# Reading an antibody interface on a four-helix bundle

A phenylalanine set among glutamates and lysines marks the helical site studied here, on a four-helix bundle protein from Bacteroidota. The binder is an antibody Fv. Every structure, gain, loss and tie described below is computed, not measured.

Target sequence: MQDFRNIKVWNESHQFTLKVYEITSEFPKSEMFNLTSQLRRACVSIPNNIAEGCGRNSDKDFLRFLHIALGSTNETLYLLILSNDLKLITEETFKELEDKVEKIKAMLLAFIKTINNRLA

Starting antibody: VH: QVQLVQSGAEVKKPGASVKVSCKASGYTKNSYAMNWMRQAPGQGLEWMGYINLLLRQITYADKFQGRVTFTLDTSISTAYMELSRLRSDDTAVYYCARHPFIYRSSVNKIIWGQGTLVTVSS VL: DVVMTQSPLSLPVTLGQPASISCRSSQSLLYKTGVNFLHWYLQKPGQSPQLLIYEASNRASGVPDRFSGSGSGTDFTLKISRVEAEDVGVYYCMQYYDKPLTFGQGTKLEIK

Residues are numbered sequentially along each chain, not by an antibody scheme. Each mutant is built from and compared with the parent sequence, meaning the best design so far.

## Mutant 1

Is the mutant with light-chain T33I and Y96R predicted to be the better binder?

Prediction: No, far worse. In the parent sequence, light-chain T33 in CDR-L1 hydrogen-bonds to target E91 and touches target F94, while light-chain Y96 in CDR-L3 rests against target E92. Isoleucine lacks threonine's hydroxyl, and arginine replaces a ring with a flexible charge. The mutant has no reliable placement on the target, and either change could be responsible.

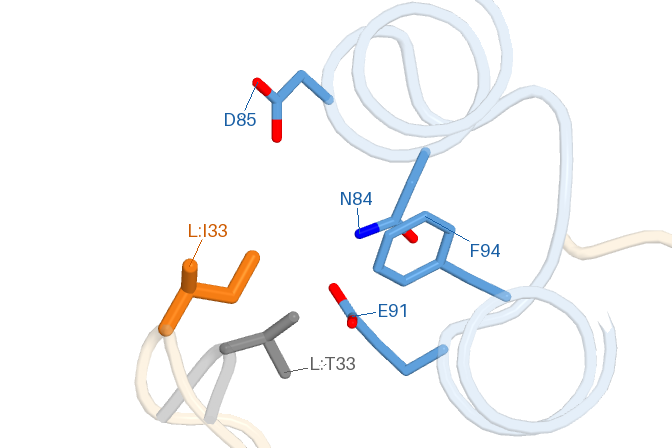
Light-chain T33I near target E91 and F94, with the old side chain gray, the new one orange and target residues blue. The close-ups each come from a single predicted structure, whose polar contacts are dashed; the discussion ignores those that don't recur across predictions.

## Mutant 2

Do heavy-chain F101S and light-chain Y31D weaken predicted binding?

Prediction: Yes, greatly. Heavy-chain F101 in CDR-H3 hydrogen-bonds through its backbone to target T90 and T93. Light-chain Y31 lies against target F94 and K95 and hydrogen-bonds to target E98. Aspartate there would lose the ring and might repel that glutamate, but no dependable complex emerges to show this.

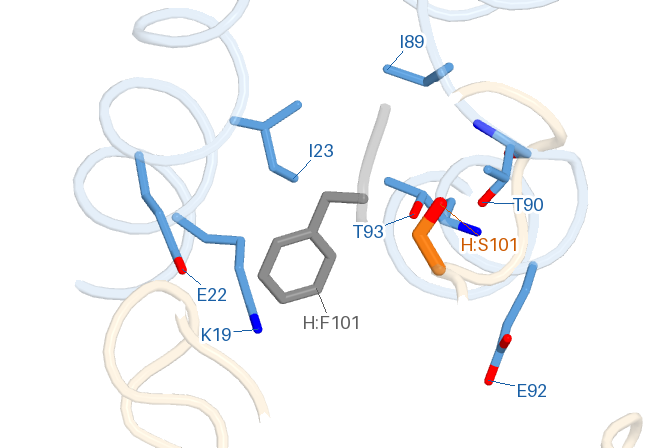
Heavy-chain F101S, overlaid on the parent's pose, near target T90, E92 and T93.

## Mutant 3

How does heavy-chain F101H compare with the parent sequence in predicted affinity?

Prediction: It matches closely. Histidine keeps backbone hydrogen bonds to target T90 and T93, touches target E92 and hydrogen-bonds to target E96. The added contacts bring no clear benefit, which suggests that the backbone does much of the work here. The change is not kept.

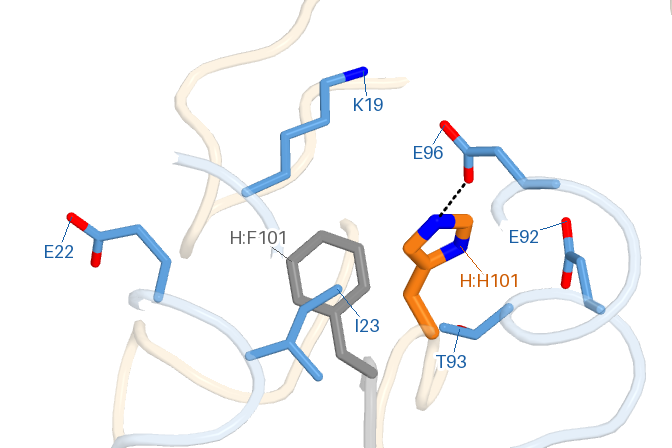
Heavy-chain F101H with target E92, T93 and E96.

## Mutant 4

Gain, loss or no change from light-chain Y31H?

Prediction: Essentially no change. Histidine still lies against target F94 and K95 but gives up the hydrogen bond to target E98. Light-chain K32 also loses its packing against that glutamate, while heavy-chain Y103 gains contacts with target E26, P28 and L88. The ring may matter more than the hydroxyl, or these shifts may cancel. The parent sequence keeps tyrosine.

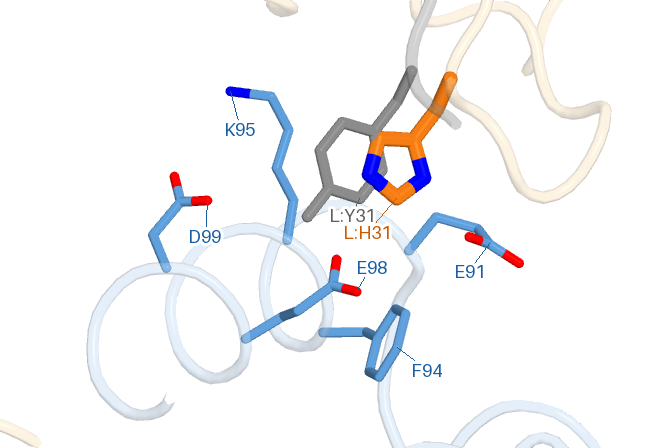
Light-chain Y31H beside target F94, K95 and E98.

## Mutant 5

Are heavy-chain L54H and light-chain K32Y predicted to make a better binder?

Prediction: No, a far worse one. Heavy-chain L54 in CDR-H2 leans on target E22, and light-chain K32 forms a salt bridge with target E98. Histidine makes the first position more polar, and tyrosine removes the second's charge. Either could hurt, and the modelled complex is too uncertain to say more.

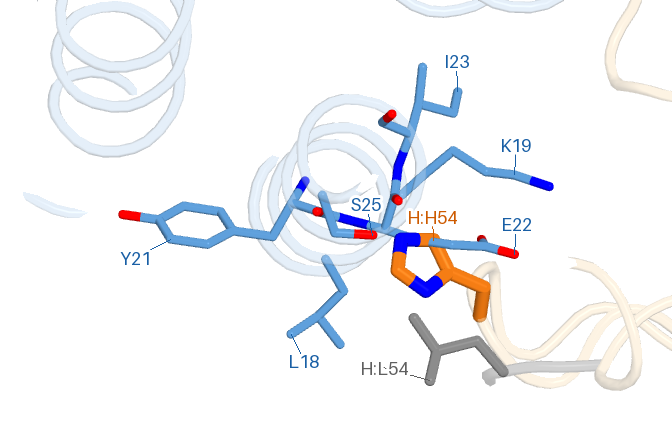
Heavy-chain L54H, superimposed on the parent's pose, near target E22 and I23.

## Mutant 6

Does light-chain Y96N make for a weaker predicted binder?

Prediction: Yes, much weaker. Tyrosine offers target E92 a broad ring to rest against, and with the shorter asparagine the antibody finds no convincing position. Because this change comes alone, it suggests that the ring matters, either for that contact or for supporting the neighbouring loops.

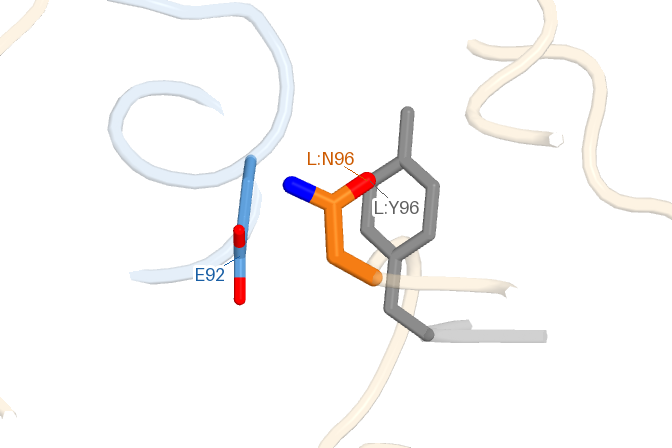
Light-chain Y96N, overlaid on the parent's pose, beside target E92.

## Mutant 7

How does heavy-chain F101W with light-chain F37N compare in predicted affinity?

Prediction: It falls far short of the parent sequence. Light-chain F37 spans target E91, E92 and K95, a surface that asparagine is probably too small to cover. Tryptophan might also crowd the heavy-chain backbone's approach to target T90 and T93. No trustworthy pose results, and the two effects cannot be separated.

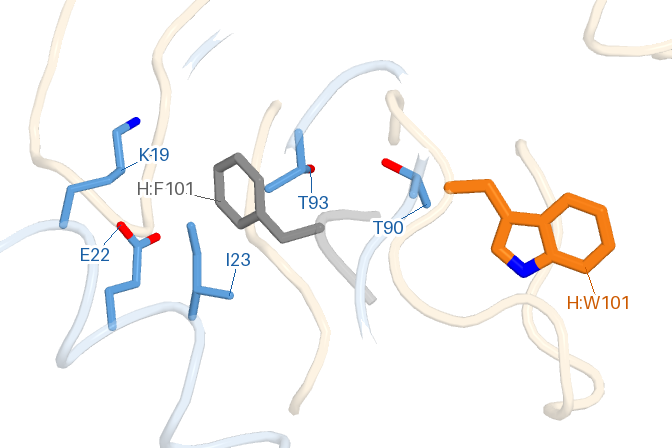
Heavy-chain F101W, placed on the parent's pose, near target I23, T90 and T93.

## Mutant 8

Gain, loss or no change from heavy-chain L55T with light-chain Y31V?

Prediction: A loss. Heavy-chain L55 touches target K19, and light-chain Y31 covers target F94 and K95. Both replacements are shorter and branch close to the backbone, so they may not reach those partners. The mutant's own contacts remain uncertain.

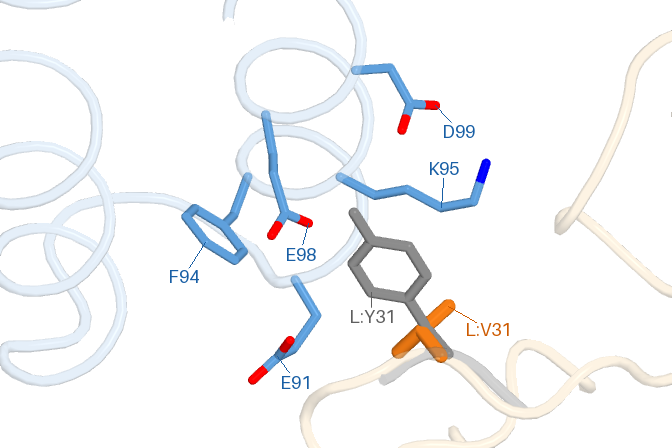
Light-chain Y31V with target F94, K95 and E98.

## Mutant 9

Is light-chain T33K predicted to improve binding?

Prediction: No, it is far worse. Lysine might seem a natural partner for target E91, yet the mutant has no credible binding pose. Threonine hydrogen-bonds to that glutamate while fitting beside target F94. A small polar side chain probably suits this spot, which is also consistent with the isoleucine in mutant 1.

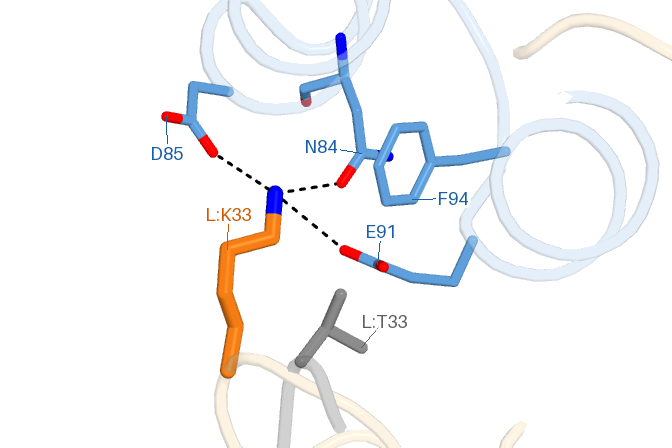
Light-chain T33K near target N84, D85, E91 and F94.

## Mutant 10

Does heavy-chain Q57E weaken predicted binding?

Prediction: No, it strengthens it. Glutamine in CDR-H2 only grazes target K19, whereas the similarly sized glutamate forms a salt bridge with it, the likely source of the gain. Heavy-chain L55 also picks up target E22, and heavy-chain Y103 reaches target P28 and the backbone of target E26. This mutant becomes the parent sequence.

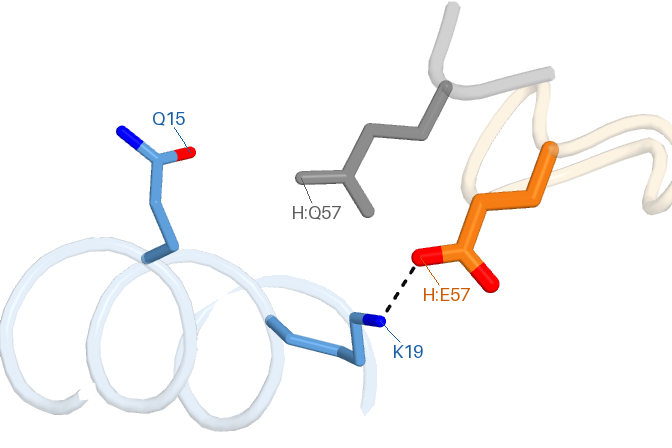
Heavy-chain Q57E with target Q15 and K19.

## Mutant 11

How does light-chain Y31H with V35L compare with the parent sequence in predicted affinity?

Prediction: It falls far short. Light-chain V35 sits against target E91, and the longer leucine may not fit there, though no reliable structure shows it. Light-chain Y31H alone is neutral in mutant 4, so suspicion falls on leucine or the combination, bearing in mind that the parent now differs.

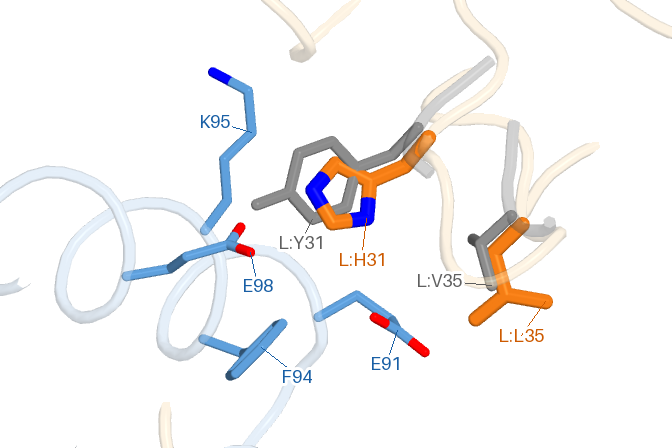
Light-chain Y31H and V35L near target E91, F94, K95 and E98.

## Mutant 12

Gain, loss or no change from light-chain V35R?

Prediction: A large loss. Arginine could in principle pair with target E91, which valine touches, but the antibody can no longer be placed with confidence. Together with mutant 11, this suggests that a compact side chain matters more here than an opposite charge.

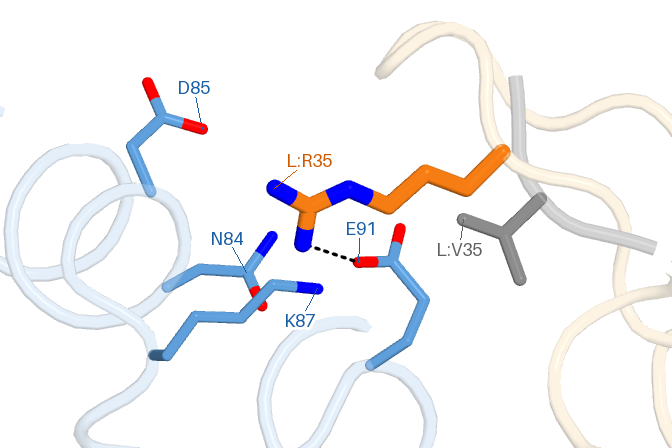
Light-chain V35R near target N84, D85, K87 and E91.

## Mutant 13

Is the mutant with light-chain D98S and L101Y predicted to be the better binder?

Prediction: Yes, it is better. Light-chain L101 in CDR-L3 has no lasting target contact, but tyrosine reaches target E92 with a hydrogen bond. Light-chain D98 only brushes target K95, and serine makes no persistent contact. The new bond may help, as may removing a negative charge near an acidic surface, but neither change is tested alone.

Elsewhere, heavy-chain L54 shifts from target E22 to I23, heavy-chain L55 trades target K19 and E22 for E96, and heavy-chain S31 meets target E26. Both changes are carried forward.

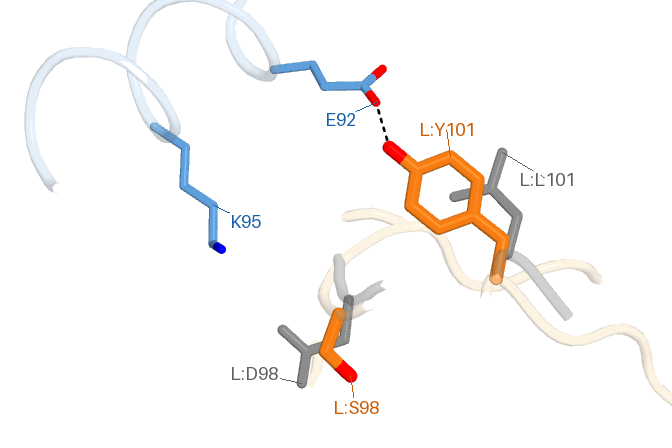
Light-chain L101Y and D98S with target E92 and K95.

## Mutant 14

Do heavy-chain F101T and S105E make a weaker predicted binder?

Prediction: No, a stronger one. In the current parent, heavy-chain F101 lies against target E92 and T93, with a backbone hydrogen bond to the latter. Threonine gives up that packing, keeps the bond and adds backbone hydrogen bonding to target T90, perhaps because the loop can settle closer. Neither serine nor glutamate at heavy-chain 105 holds a steady target contact, though an indirect contribution is possible. Both changes join the parent sequence.

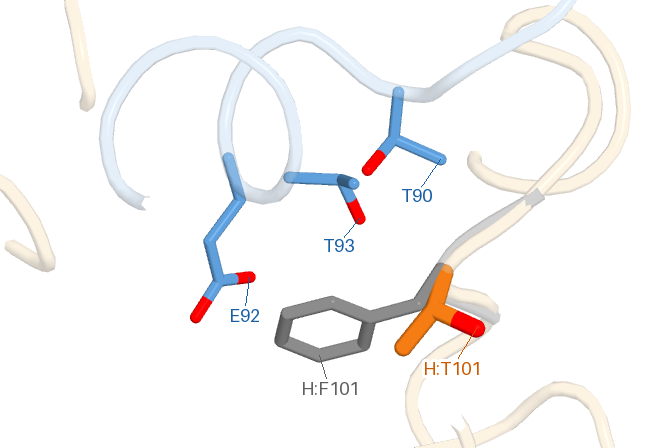
Heavy-chain F101T with target T90, E92 and T93.

## Mutant 15

How does light-chain K99L compare with the parent sequence in predicted affinity?

Prediction: It falls short. This CDR-L3 lysine forms a salt bridge with target E96. Leucine is shorter and uncharged and keeps no regular contact with the target, so the missing charge pair is the likely cost. Lysine stays.

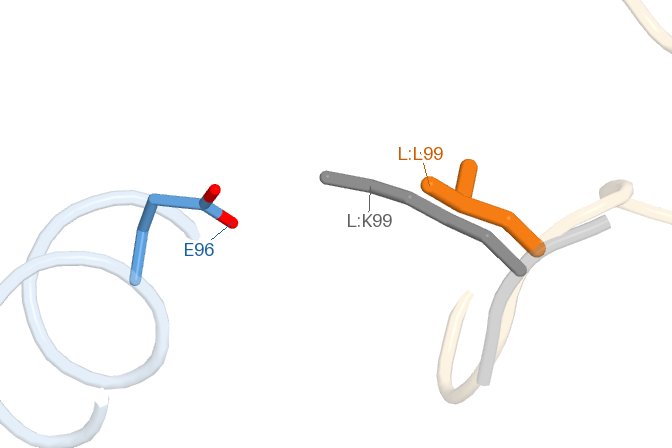
Light-chain K99L beside target E96.

## Mutant 16

Gain, loss or no change from heavy-chain T101H with light-chain K99H?

Prediction: A large loss. Heavy-chain H101 retains backbone hydrogen bonds to target T90 and T93. Light-chain H99, likely to be mostly neutral, loses the salt bridge to target E96, echoing mutant 15. New contacts from heavy-chain L54 and I102 to target E22 and I23, respectively, do not compensate. Replacing threonine may add to the cost, but the contacts do not explain the size of the drop.

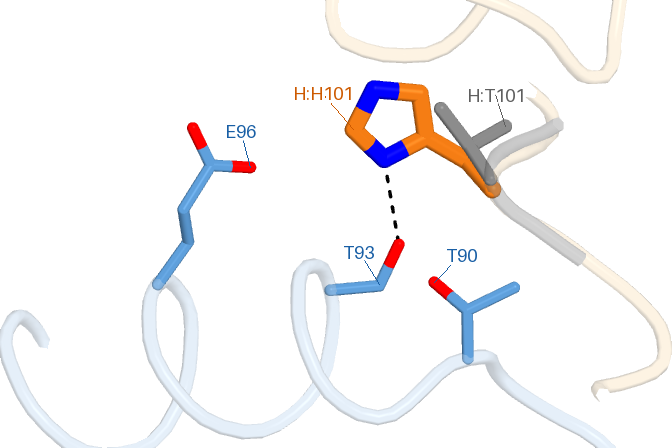
Heavy-chain T101H with target T90, T93 and E96.

## Mutant 17

Is heavy-chain E57M predicted to give a better binder?

Prediction: No, a worse one. Glutamate forms salt bridges with target K19 and K100 while sitting near the like-charged target E96. Methionine only skims target K19 and E96. As in mutant 10, the charge appears useful, and its attraction to the lysines seems to outweigh the nearby repulsion. Glutamate stays.

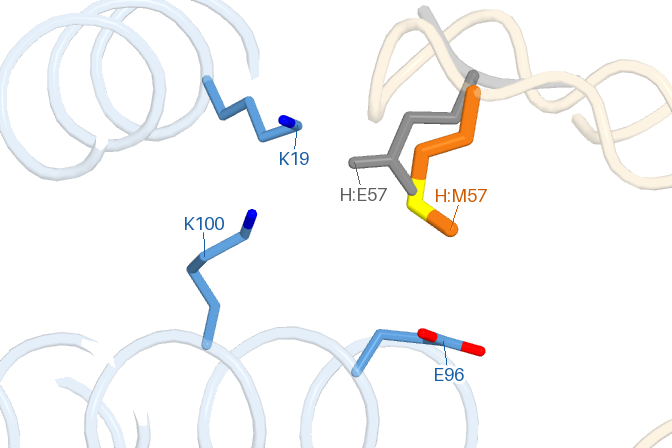
Heavy-chain E57M with target K19, E96 and K100.

## The resulting design

Mutant 14 is the best overall, predicted to bind far better than the starting antibody and with a confidently modelled interface. It carries heavy-chain Q57E, F101T and S105E, and light-chain D98S and L101Y.

Final antibody: VH: QVQLVQSGAEVKKPGASVKVSCKASGYTKNSYAMNWMRQAPGQGLEWMGYINLLLREITYADKFQGRVTFTLDTSISTAYMELSRLRSDDTAVYYCARHPTIYRESVNKIIWGQGTLVTVSS VL: DVVMTQSPLSLPVTLGQPASISCRSSQSLLYKTGVNFLHWYLQKPGQSPQLLIYEASNRASGVPDRFSGSGSGTDFTLKISRVEAEDVGVYYCMQYYSKPYTFGQGTKLEIK

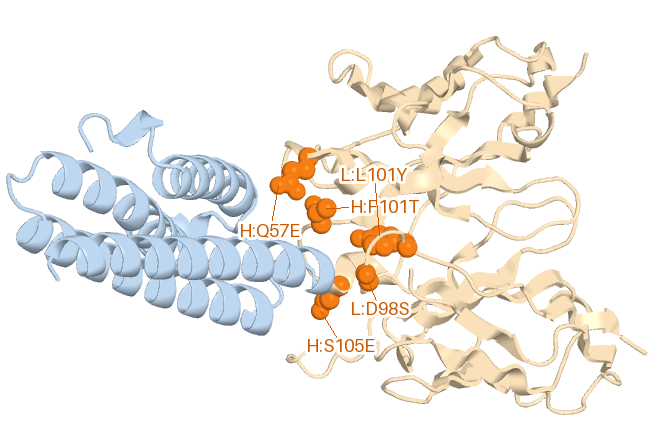
The whole final complex, with the target pale blue, the binder pale orange and side chains that differ from the start as orange spheres.

## What this target wants from a binder

Along the target helix from E91 to E98, the predictions favor aromatic rings at light-chain 31, 37 and 96, with compact neighbours such as light-chain T33 and V35. Rings can lie against both target F94 and the hydrocarbon stems of charged side chains. The evidence is most direct for light-chain Y96, and histidine can stand in at light-chain 31. Light-chain Y101, favored together with light-chain S98, adds a hydrogen bond to target E92.

The predictions also favor well-placed charges: glutamate at heavy-chain 57 for target K19 and K100, and lysine at light-chain 99 for target E96. Heavy-chain 101 presents its backbone to target T90 and T93, with threonine favored alongside heavy-chain E105. In the final model, heavy-chain L54 and L55 cover target I23, and heavy-chain Y103 meets the target loops at P28 and L88.

The predictions disfavor replacing the light-chain rings with small side chains, removing the charge at heavy-chain 57 or light-chain 99, and putting long basic residues at light-chain 33 or 35 simply because a target glutamate is nearby.